The starting design is an antibody Fv that sits against a largely helical face of its target, a DM2 domain-containing protein from Limnohabitans sp. 2KL-51. Computation supplies every structure here and every verdict on binding; nothing has been measured.

Target sequence: MDGNSRLLIPSIPLSLVVGEMPLTRIEVVSKIWTYVKKHDLQDKTDRRCIISDNKLFAIFGKPKVTMFEMAGLIGKHLK

Starting design: VH: QVQLVQSGGGLVKPGGSLRLSCAASGFTFKHAFMSWIRQAPGKGLEWVSDIDLFGDEKEYADFVKGRLTISRDNVKNSMYLHMNSLRVEDTAVYYCARSDETFDVWGQGTLVTVSA VL: EIVMTQSPGTLSLSPGETATLSCRASQMINKDKLAWYQQRRGQAPRLLIYGASSRATDTPDRFRGSGSGTDFILTISRLEPEDFAVYYCQYLYNNRWTFGQGTKLEIK

Co-folded model of the target and the binder:
Amino acid sequence: MDGNSRLLIPSIPLSLVVGEMPLTRIEVVSKIWTYVKKHDLQDKTDRRCIISDNKLFAIFGKPKVTMFEMAGLIGKHLK
Amino acid sequence: QVQLVQSGGGLVKPGGSLRLSCAASGFTFKHAFMSWIRQAPGKGLEWVSDIDLFGDEKEYADFVKGRLTISRDNVKNSMYLHMNSLRVEDTAVYYCARSDETFDVWGQGTLVTVSA
Amino acid sequence: EIVMTQSPGTLSLSPGETATLSCRASQMINKDKLAWYQQRRGQAPRLLIYGASSRATDTPDRFRGSGSGTDFILTISRLEPEDFAVYYCQYLYNNRWTFGQGTKLEIK
């Protein structure tokens, strides 16, 4: 089973960033990274780290998240 | 049929250059982080480089820093590894891989041989 | 700067037996970031296990990952001929990927 190709329903916190429509896990990661770039949420010393704003904190539960780590943290927000 | 197909390897002399290519199909390439991993003959796996969705954020292993450049073309669904100032110890099979918290899709590998 | 050490280096067994492969981290790690890969001779690696114990797509249920802290185990029950390969553990720490040196599982 390719979990990255299944359409999944985002939780309410996640939907505030990626929208309410069903989407794949890989699309969620892409939309979050796009949101990070748009809102200048990258750490100044390590640009591959995310500094959570209020919306991202509701998703990640952490003030700082690495680029590759976010894929694991969004799993509980997709069903 | 998620697939990564590689090309561009070969034999070069020390100090030479090569460009490796990795073409993606069966998934939306622009949504994926990508990496290069290498394996010297008879040896284990070593991470080489990774690149974000847009090609803005690139990182390299210390042993290749300054000599290798990763890039991507999201229109052509392709990733590249530009290799310069090659050394004998760079001889390896180079794999491209789709990466998130793991490497879940791998290319078939491309052999680079650096020898006088 | 975490070192992943696999043991044994080579394991010689017969089809039908159970293999136990060890991966030890140089310090305590988050098991959610630990993965196992299989590489058959002449082939690219493939993902077997992620999150220390979750099987990837198409991984047979005879492959079982376990462990926490510094010690992680891949158990392969009822070995099939195609299971004789090299196995790598891998850890993702702070956007850096580290592989163990590999365990070769060879037919006795």

Numbering runs sequentially along each chain. Antibody residues are marked heavy or light, and the others belong to the target.

Heavy Phe33 lies against a hydrophobic patch formed by Val29, Trp33, Met67, Phe68 and Met70. Acidic residues in heavy CDR2 pair with Lys37, Arg47 and Arg48, heavy CDR3 reaches Arg25 and Glu69, and light CDR3 meets Arg48 and Phe68. Each round mutates the best design so far, called the template.

Q: What happens when heavy phenylalanine 33 goes to alanine and heavy glutamate 57 to tyrosine?

A: The design ranks far lower, and no reliable pose emerges. Alanine removes the ring from the hydrophobic patch, while tyrosine cannot keep the glutamate's salt bridges to Lys37 and Arg47. Either loss could be responsible.

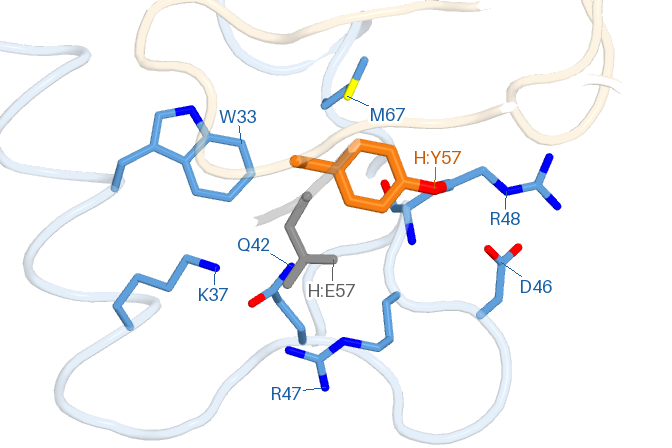
Heavy glutamate 57 to tyrosine near Lys37, Gln42 and Arg47, with the old side chain gray, the new one orange and target residues blue. Dashes in these pictures mark polar contacts in a single prediction; some don't hold up in repeat predictions, and the text doesn't count them.

Q: What about heavy leucine 53 to isoleucine with heavy glutamate 57 to isoleucine?

A: This pair underperforms badly in silico, again without a dependable pose. Heavy Leu53 normally touches Ser30 and Trp33. Its mutation only moves a branch, whereas the other removes a charge beside basic residues, making position 57 the likelier culprit.

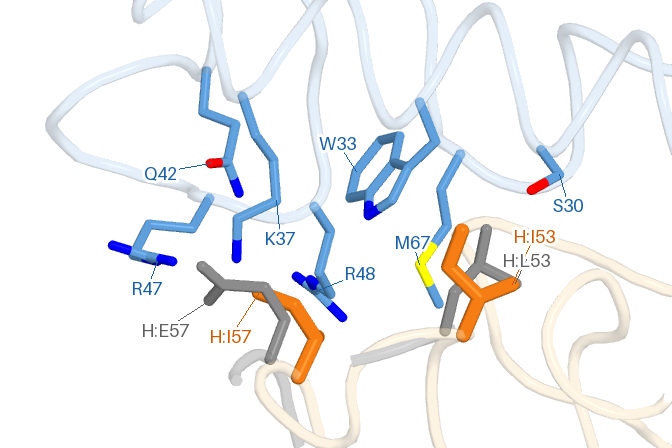
Heavy leucine 53 and glutamate 57, each to isoleucine, with Ser30, Trp33, Lys37 and Arg47.

Q: Does light serine 54 to threonine matter?

A: The ranking is essentially unchanged. Neither side chain in this light CDR2 position holds a lasting contact with the target. A backbone hydrogen bond appears between heavy Glu101 and Phe68, but the template stays.

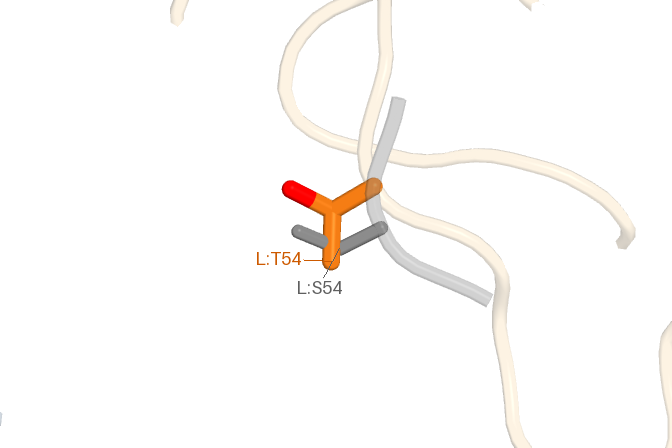
Light serine 54 to threonine, with no target residue close enough to draw.

Q: How does heavy glutamate 101 to asparagine fare alongside light asparagine 95 to tryptophan?

A: The predicted effect is strongly negative, and the complex cannot be modelled with confidence. In the template, heavy Glu101 rests against Glu69, and light Asn95 hydrogen-bonds to the backbone of Arg48 and Phe68. A bulky indole may not fit that polar niche, though the mutations are not separated here.

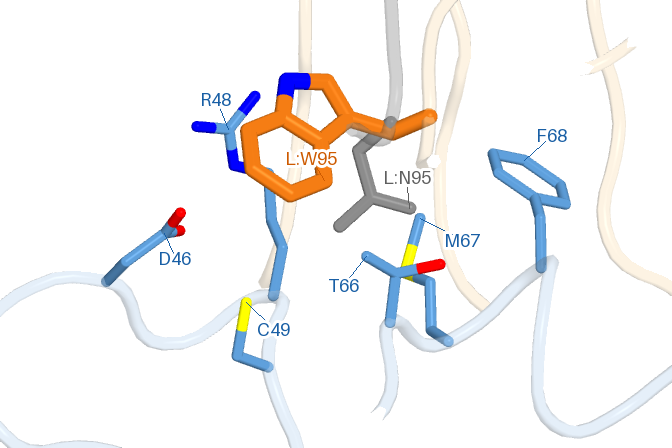
Light asparagine 95 to tryptophan beside Arg48, Thr66 and Phe68.

Q: What follows from heavy aspartate 100 to leucine?

A: The design is predicted to bind more tightly. This heavy CDR3 position trades a salt bridge with Arg25 for packing against Ile26, which heavy Arg98 now touches too. Heavy Glu57 loses its salt bridge to Arg47. Covering a hydrophobic side chain seems worth more here than exposed ion pairs, which compete with water. Heavy Leu100 enters the template.

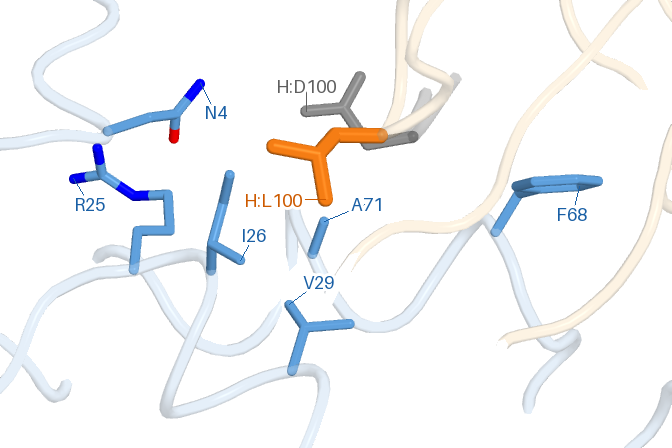
Heavy aspartate 100 to leucine near Arg25, Ile26 and Ala71.

Q: And heavy phenylalanine 33 to isoleucine?

A: It ranks much lower. Isoleucine still reaches Met67 and Phe68 but loses Val29, Trp33 and Met70. Heavy Ser99 also leaves Phe68, and light Asn95 loses a hydrogen bond to the Met67 backbone. Hydrophobicity alone appears insufficient, since it takes the broad ring to span this patch.

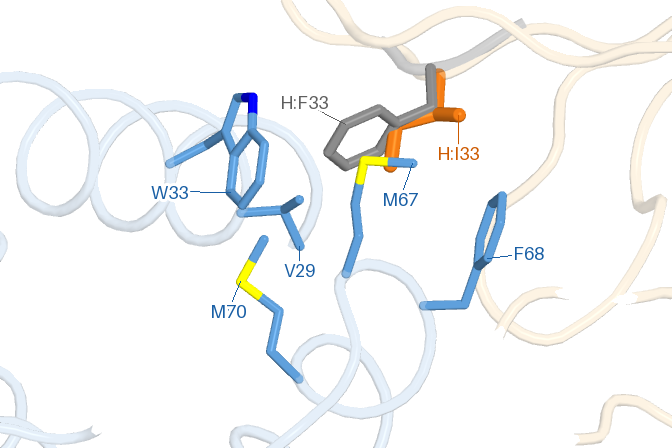
Heavy phenylalanine 33 to isoleucine among Val29, Trp33, Met67, Phe68 and Met70.

Q: What does light asparagine 94 to leucine do?

A: The predicted effect is neutral, and the template is kept. Both residues merely graze Thr66, so leucine probably finds little surface to bury.

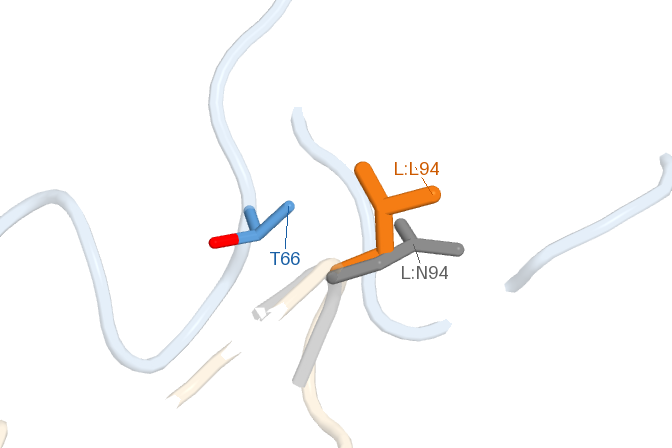
Light asparagine 94 to leucine next to Thr66.

Q: Suppose heavy histidine 31 goes to leucine and heavy glutamate 57 to aspartate?

A: The design ranks about level with the template and is not carried forward. In a changed pose, the leucine adds Val29 to the histidine's contacts with Ile26 and Ser30. The shorter acid keeps the Lys37 salt bridge but loses Gln42 and Arg48. Gains and losses may be cancelling.

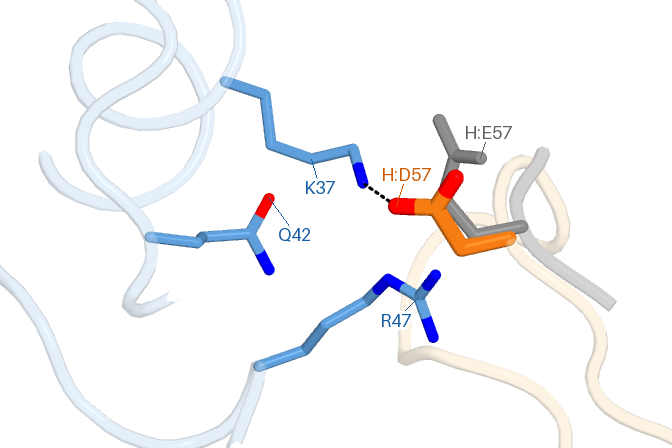
Heavy glutamate 57 to aspartate near Lys37, Gln42 and Arg47, with the old binder laid onto the new pose.

Q: What comes of heavy glutamate 101 to aspartate with light tyrosine 50 to histidine?

A: This design outperforms the template in silico. The aspartate keeps a hydrogen bond to the Gly72 backbone, settles against Ala71 and Gly72, and forms a salt bridge with Arg25. Light position 50, in the framework, gives up its contact with Met1. Light Lys33 gains a salt bridge to Glu69 while nearing the like-charged Lys62. A shorter side chain may fit better at heavy 101, but the credit cannot be divided. Both mutations join the template.

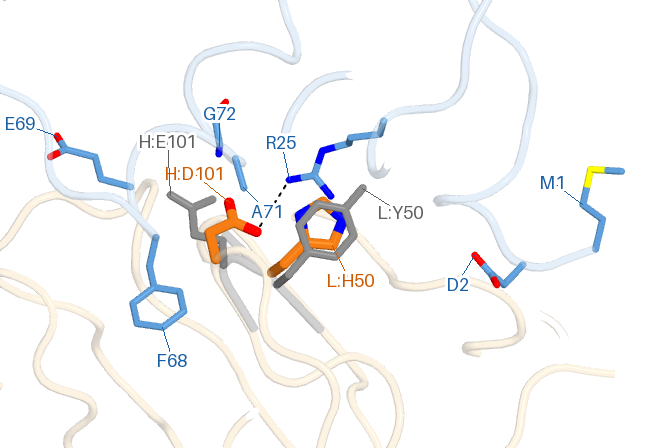
Heavy glutamate 101 to aspartate and light tyrosine 50 to histidine, with Met1, Arg25, Ala71 and Gly72.

Q: How does heavy aspartate 104 to leucine compare?

A: Predicted binding is far weaker. The aspartate sits near the like-charged Asp2, but it also hydrogen-bonds to Asn4, and leucine makes no stable target contact. Despite some gains elsewhere, heavy Arg98, Leu100 and Asp101 each lose packing, which suggests that the aspartate helps hold heavy CDR3 in shape.

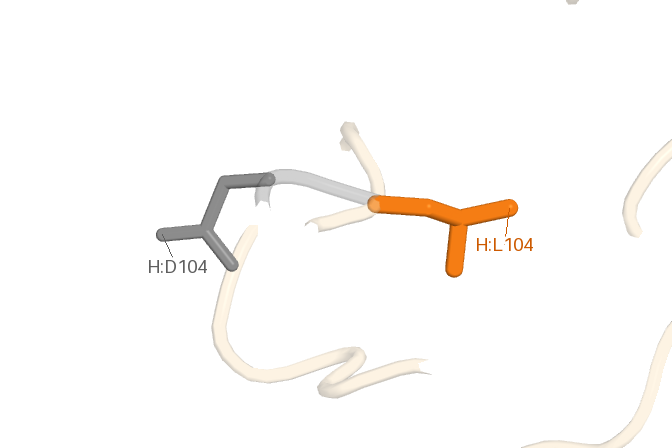
Heavy aspartate 104 to leucine, with the old binder laid onto the new pose and no target residue near enough to draw.

Q: What does heavy leucine 53 to isoleucine do on its own?

A: The ranking barely moves, so leucine stays. Isoleucine covers the same Ser30 and Trp33, although heavy Asp52 loses its salt bridge to Lys37. This tolerance, albeit on a newer template, points further toward heavy position 57 as the problem in round two.

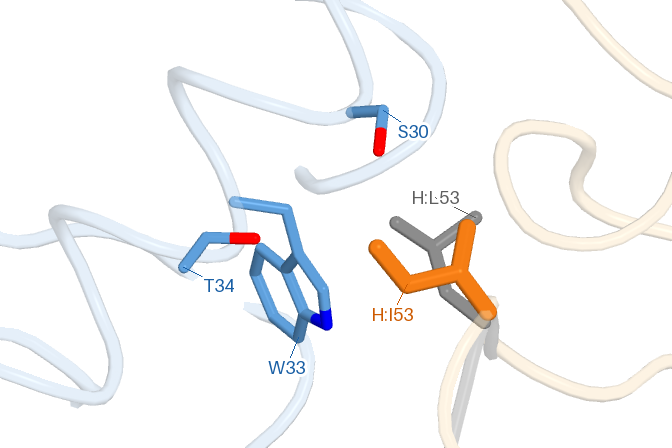
Heavy leucine 53 to isoleucine beside Ser30, Trp33 and Thr34.

Q: Next, heavy aspartate 52 to asparagine with light asparagine 94 to tyrosine?

A: The predicted effect is sharply negative. Heavy Asp52 hydrogen-bonds to Trp33, touches Met67 and pairs with Lys37, and asparagine keeps none of this. Heavy Glu57 also shifts its salt bridge from Lys37 to Arg47. The tyrosine does pack against Thr66, so the lost carboxylate is the more plausible cause, though it is not tested alone.

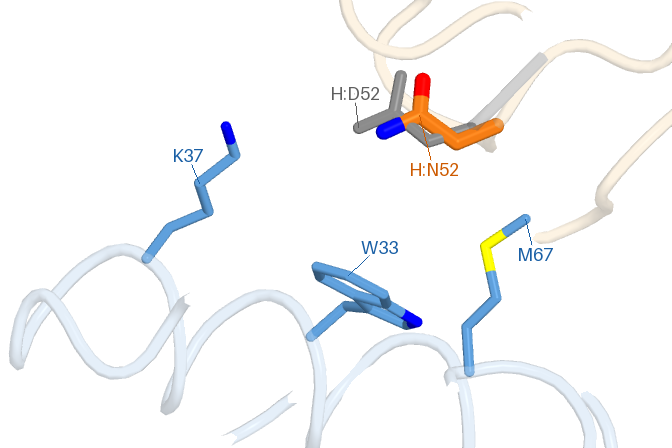
Heavy aspartate 52 to asparagine near Trp33, Lys37 and Met67.

Q: What if heavy aspartate 50 goes to glutamate and heavy glutamate 59 to tyrosine?

A: The design ranks far below the template. The pose changes, and the longer acid keeps the Arg48 salt bridge but loses Phe68. The tyrosine leaves Arg48 and only brushes Arg47. Added length or bulk may disturb the fit around Arg48.

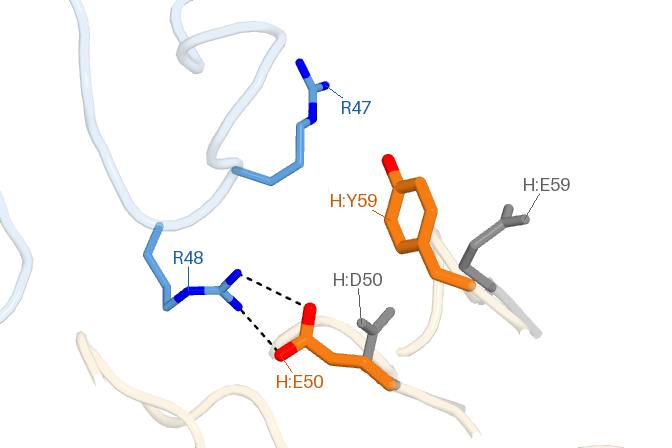
Heavy aspartate 50 to glutamate and glutamate 59 to tyrosine near Arg47 and Arg48, with the old binder laid onto the new pose.

Q: Where does heavy aspartate 52 to tyrosine with heavy leucine 100 to methionine land?

A: It underperforms by a wide margin in silico. Tyrosine lies against Trp33, Arg48 and Met67 but drops the aspartate's hydrogen bond and salt bridge. Methionine gains Arg25 and Val29 while losing Asn4. Meanwhile heavy Phe33 loses Phe68 and Met70, and heavy Asp50 its Arg48 salt bridge. The new bulk may displace these neighbours, but neither mutation can be singled out.

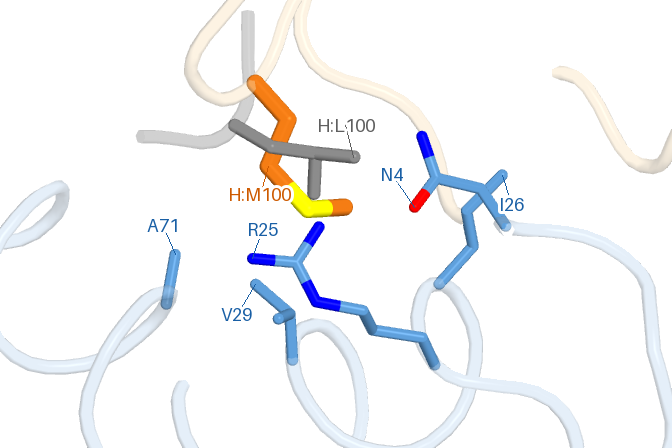
Heavy leucine 100 to methionine among Arg25, Ile26, Val29 and Ala71.

Q: What is the effect of heavy aspartate 101 to asparagine?

A: Predicted binding is about the same, and aspartate is retained. Asparagine keeps Ala71 but loses the Arg25 salt bridge and the Gly72 contacts. The charge therefore seems dispensable, which weakens a salt-bridge explanation for round nine and casts more suspicion on light Trp95 in round four.

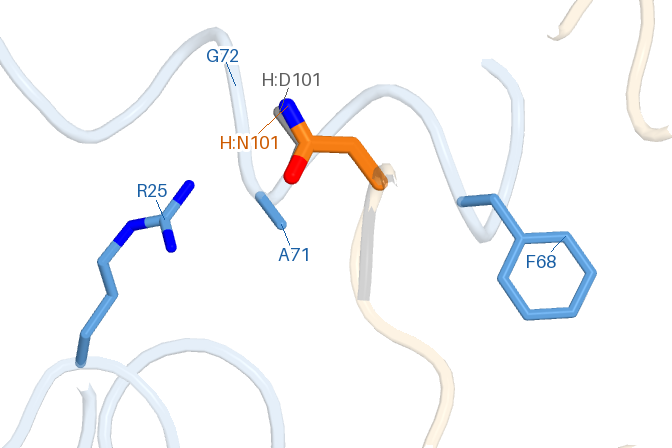
Heavy aspartate 101 to asparagine near Arg25, Ala71 and Gly72.

Q: How does heavy histidine 31 to leucine behave alone?

A: It ranks lower. Leucine keeps Ser30 and adds Val29, but heavy Asp52 loses Met67, heavy Leu100 loses Ala71, and heavy Asp101 loses its hydrogen bond to Gly72. The local gain apparently costs contacts elsewhere. Round eight's neutral result involved another template and a second mutation.

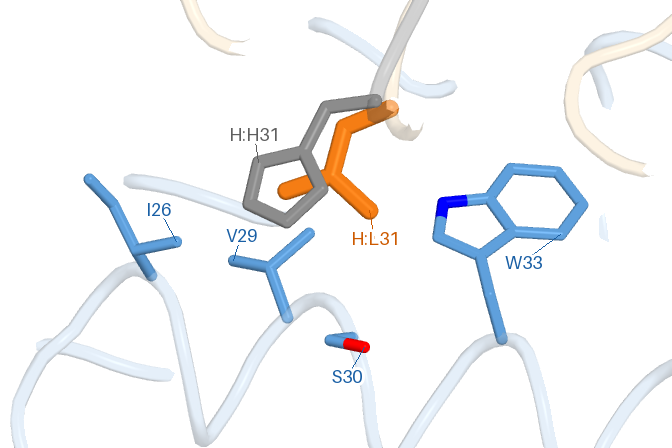
Heavy histidine 31 to leucine near Val29 and Ser30, with the old binder laid onto the new pose.

Q: Now, heavy glutamate 57 to arginine?

A: The design is predicted to bind much more weakly. The Lys37 salt bridge and Gln42 hydrogen bond disappear, a positive charge lands beside Arg47, and the pose changes. Of the replacements tried here, only aspartate appears in a design that holds its rank, so this basic patch probably calls for an acid.

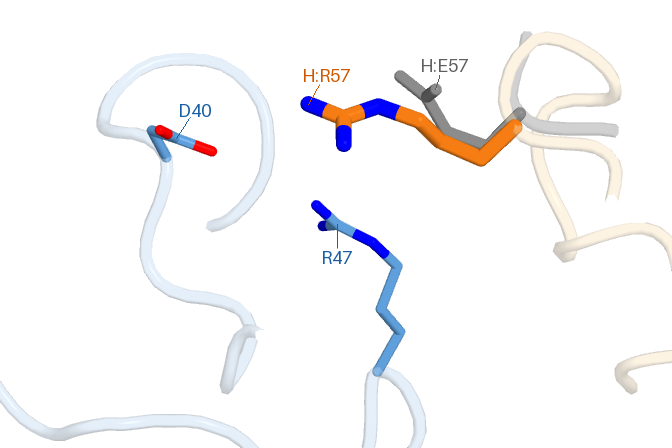
Heavy glutamate 57 to arginine near Asp40 and Arg47, with the old binder laid onto the new pose.

Q: And what of heavy leucine 100 to tryptophan?

A: The predicted effect is large and negative. Tryptophan adds Arg25 and Val29 to leucine's contacts with Asn4, Ile26 and Ala71. However, heavy Arg98 loses Ile26, and heavy Asp101 loses Ala71 and its Gly72 hydrogen bond. The indole seems too big, crowding the rest of the loop away.

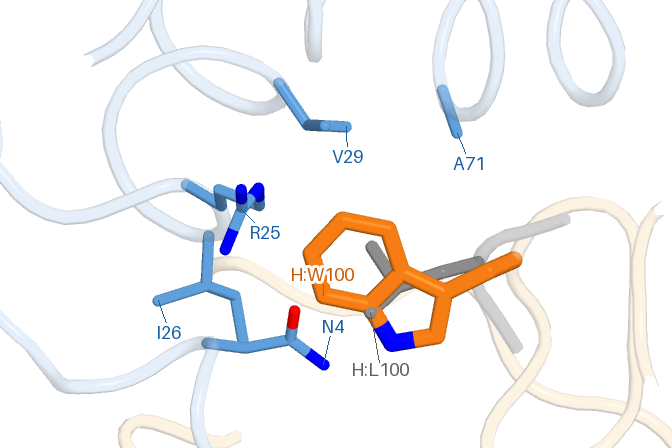
Heavy leucine 100 to tryptophan among Asn4, Arg25, Ile26, Val29 and Ala71.

The best design overall is the template from round nine, carrying heavy Leu100, heavy Asp101 and light His50. It ranks far higher than the start, and its interface is predicted with confidence.

Final design: VH: QVQLVQSGGGLVKPGGSLRLSCAASGFTFKHAFMSWIRQAPGKGLEWVSDIDLFGDEKEYADFVKGRLTISRDNVKNSMYLHMNSLRVEDTAVYYCARSLDTFDVWGQGTLVTVSA VL: EIVMTQSPGTLSLSPGETATLSCRASQMINKDKLAWYQQRRGQAPRLLIHGASSRATDTPDRFRGSGSGTDFILTISRLEPEDFAVYYCQYLYNNRWTFGQGTKLEIK

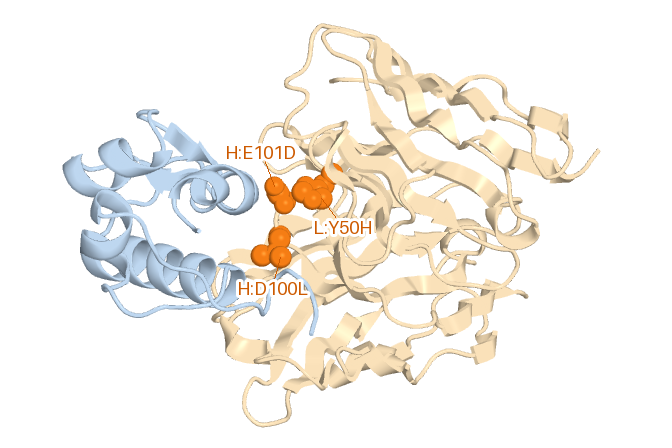
The final complex, with the target pale blue, the binder pale orange and side chains that differ from the start as orange spheres.

For this target, the predictions favor an aromatic ring at heavy 33 across the Trp33 and Phe68 patch, and a medium-sized aliphatic side chain at heavy 100 against Ile26. They favor an acid at heavy 57 facing Lys37, aspartate at heavy 104 and histidine over leucine at heavy 31. Less certainly, since the evidence comes from paired mutations, they favor aspartates at heavy 50 and 52 and asparagine at light 95. Heavy 101 accepts a short polar residue, charged or not, and heavy 53 takes leucine or isoleucine. The changes to avoid are shrinking the central ring, stripping or reversing the negative charge facing Lys37, and adding bulk that gains contacts at its neighbours' expense.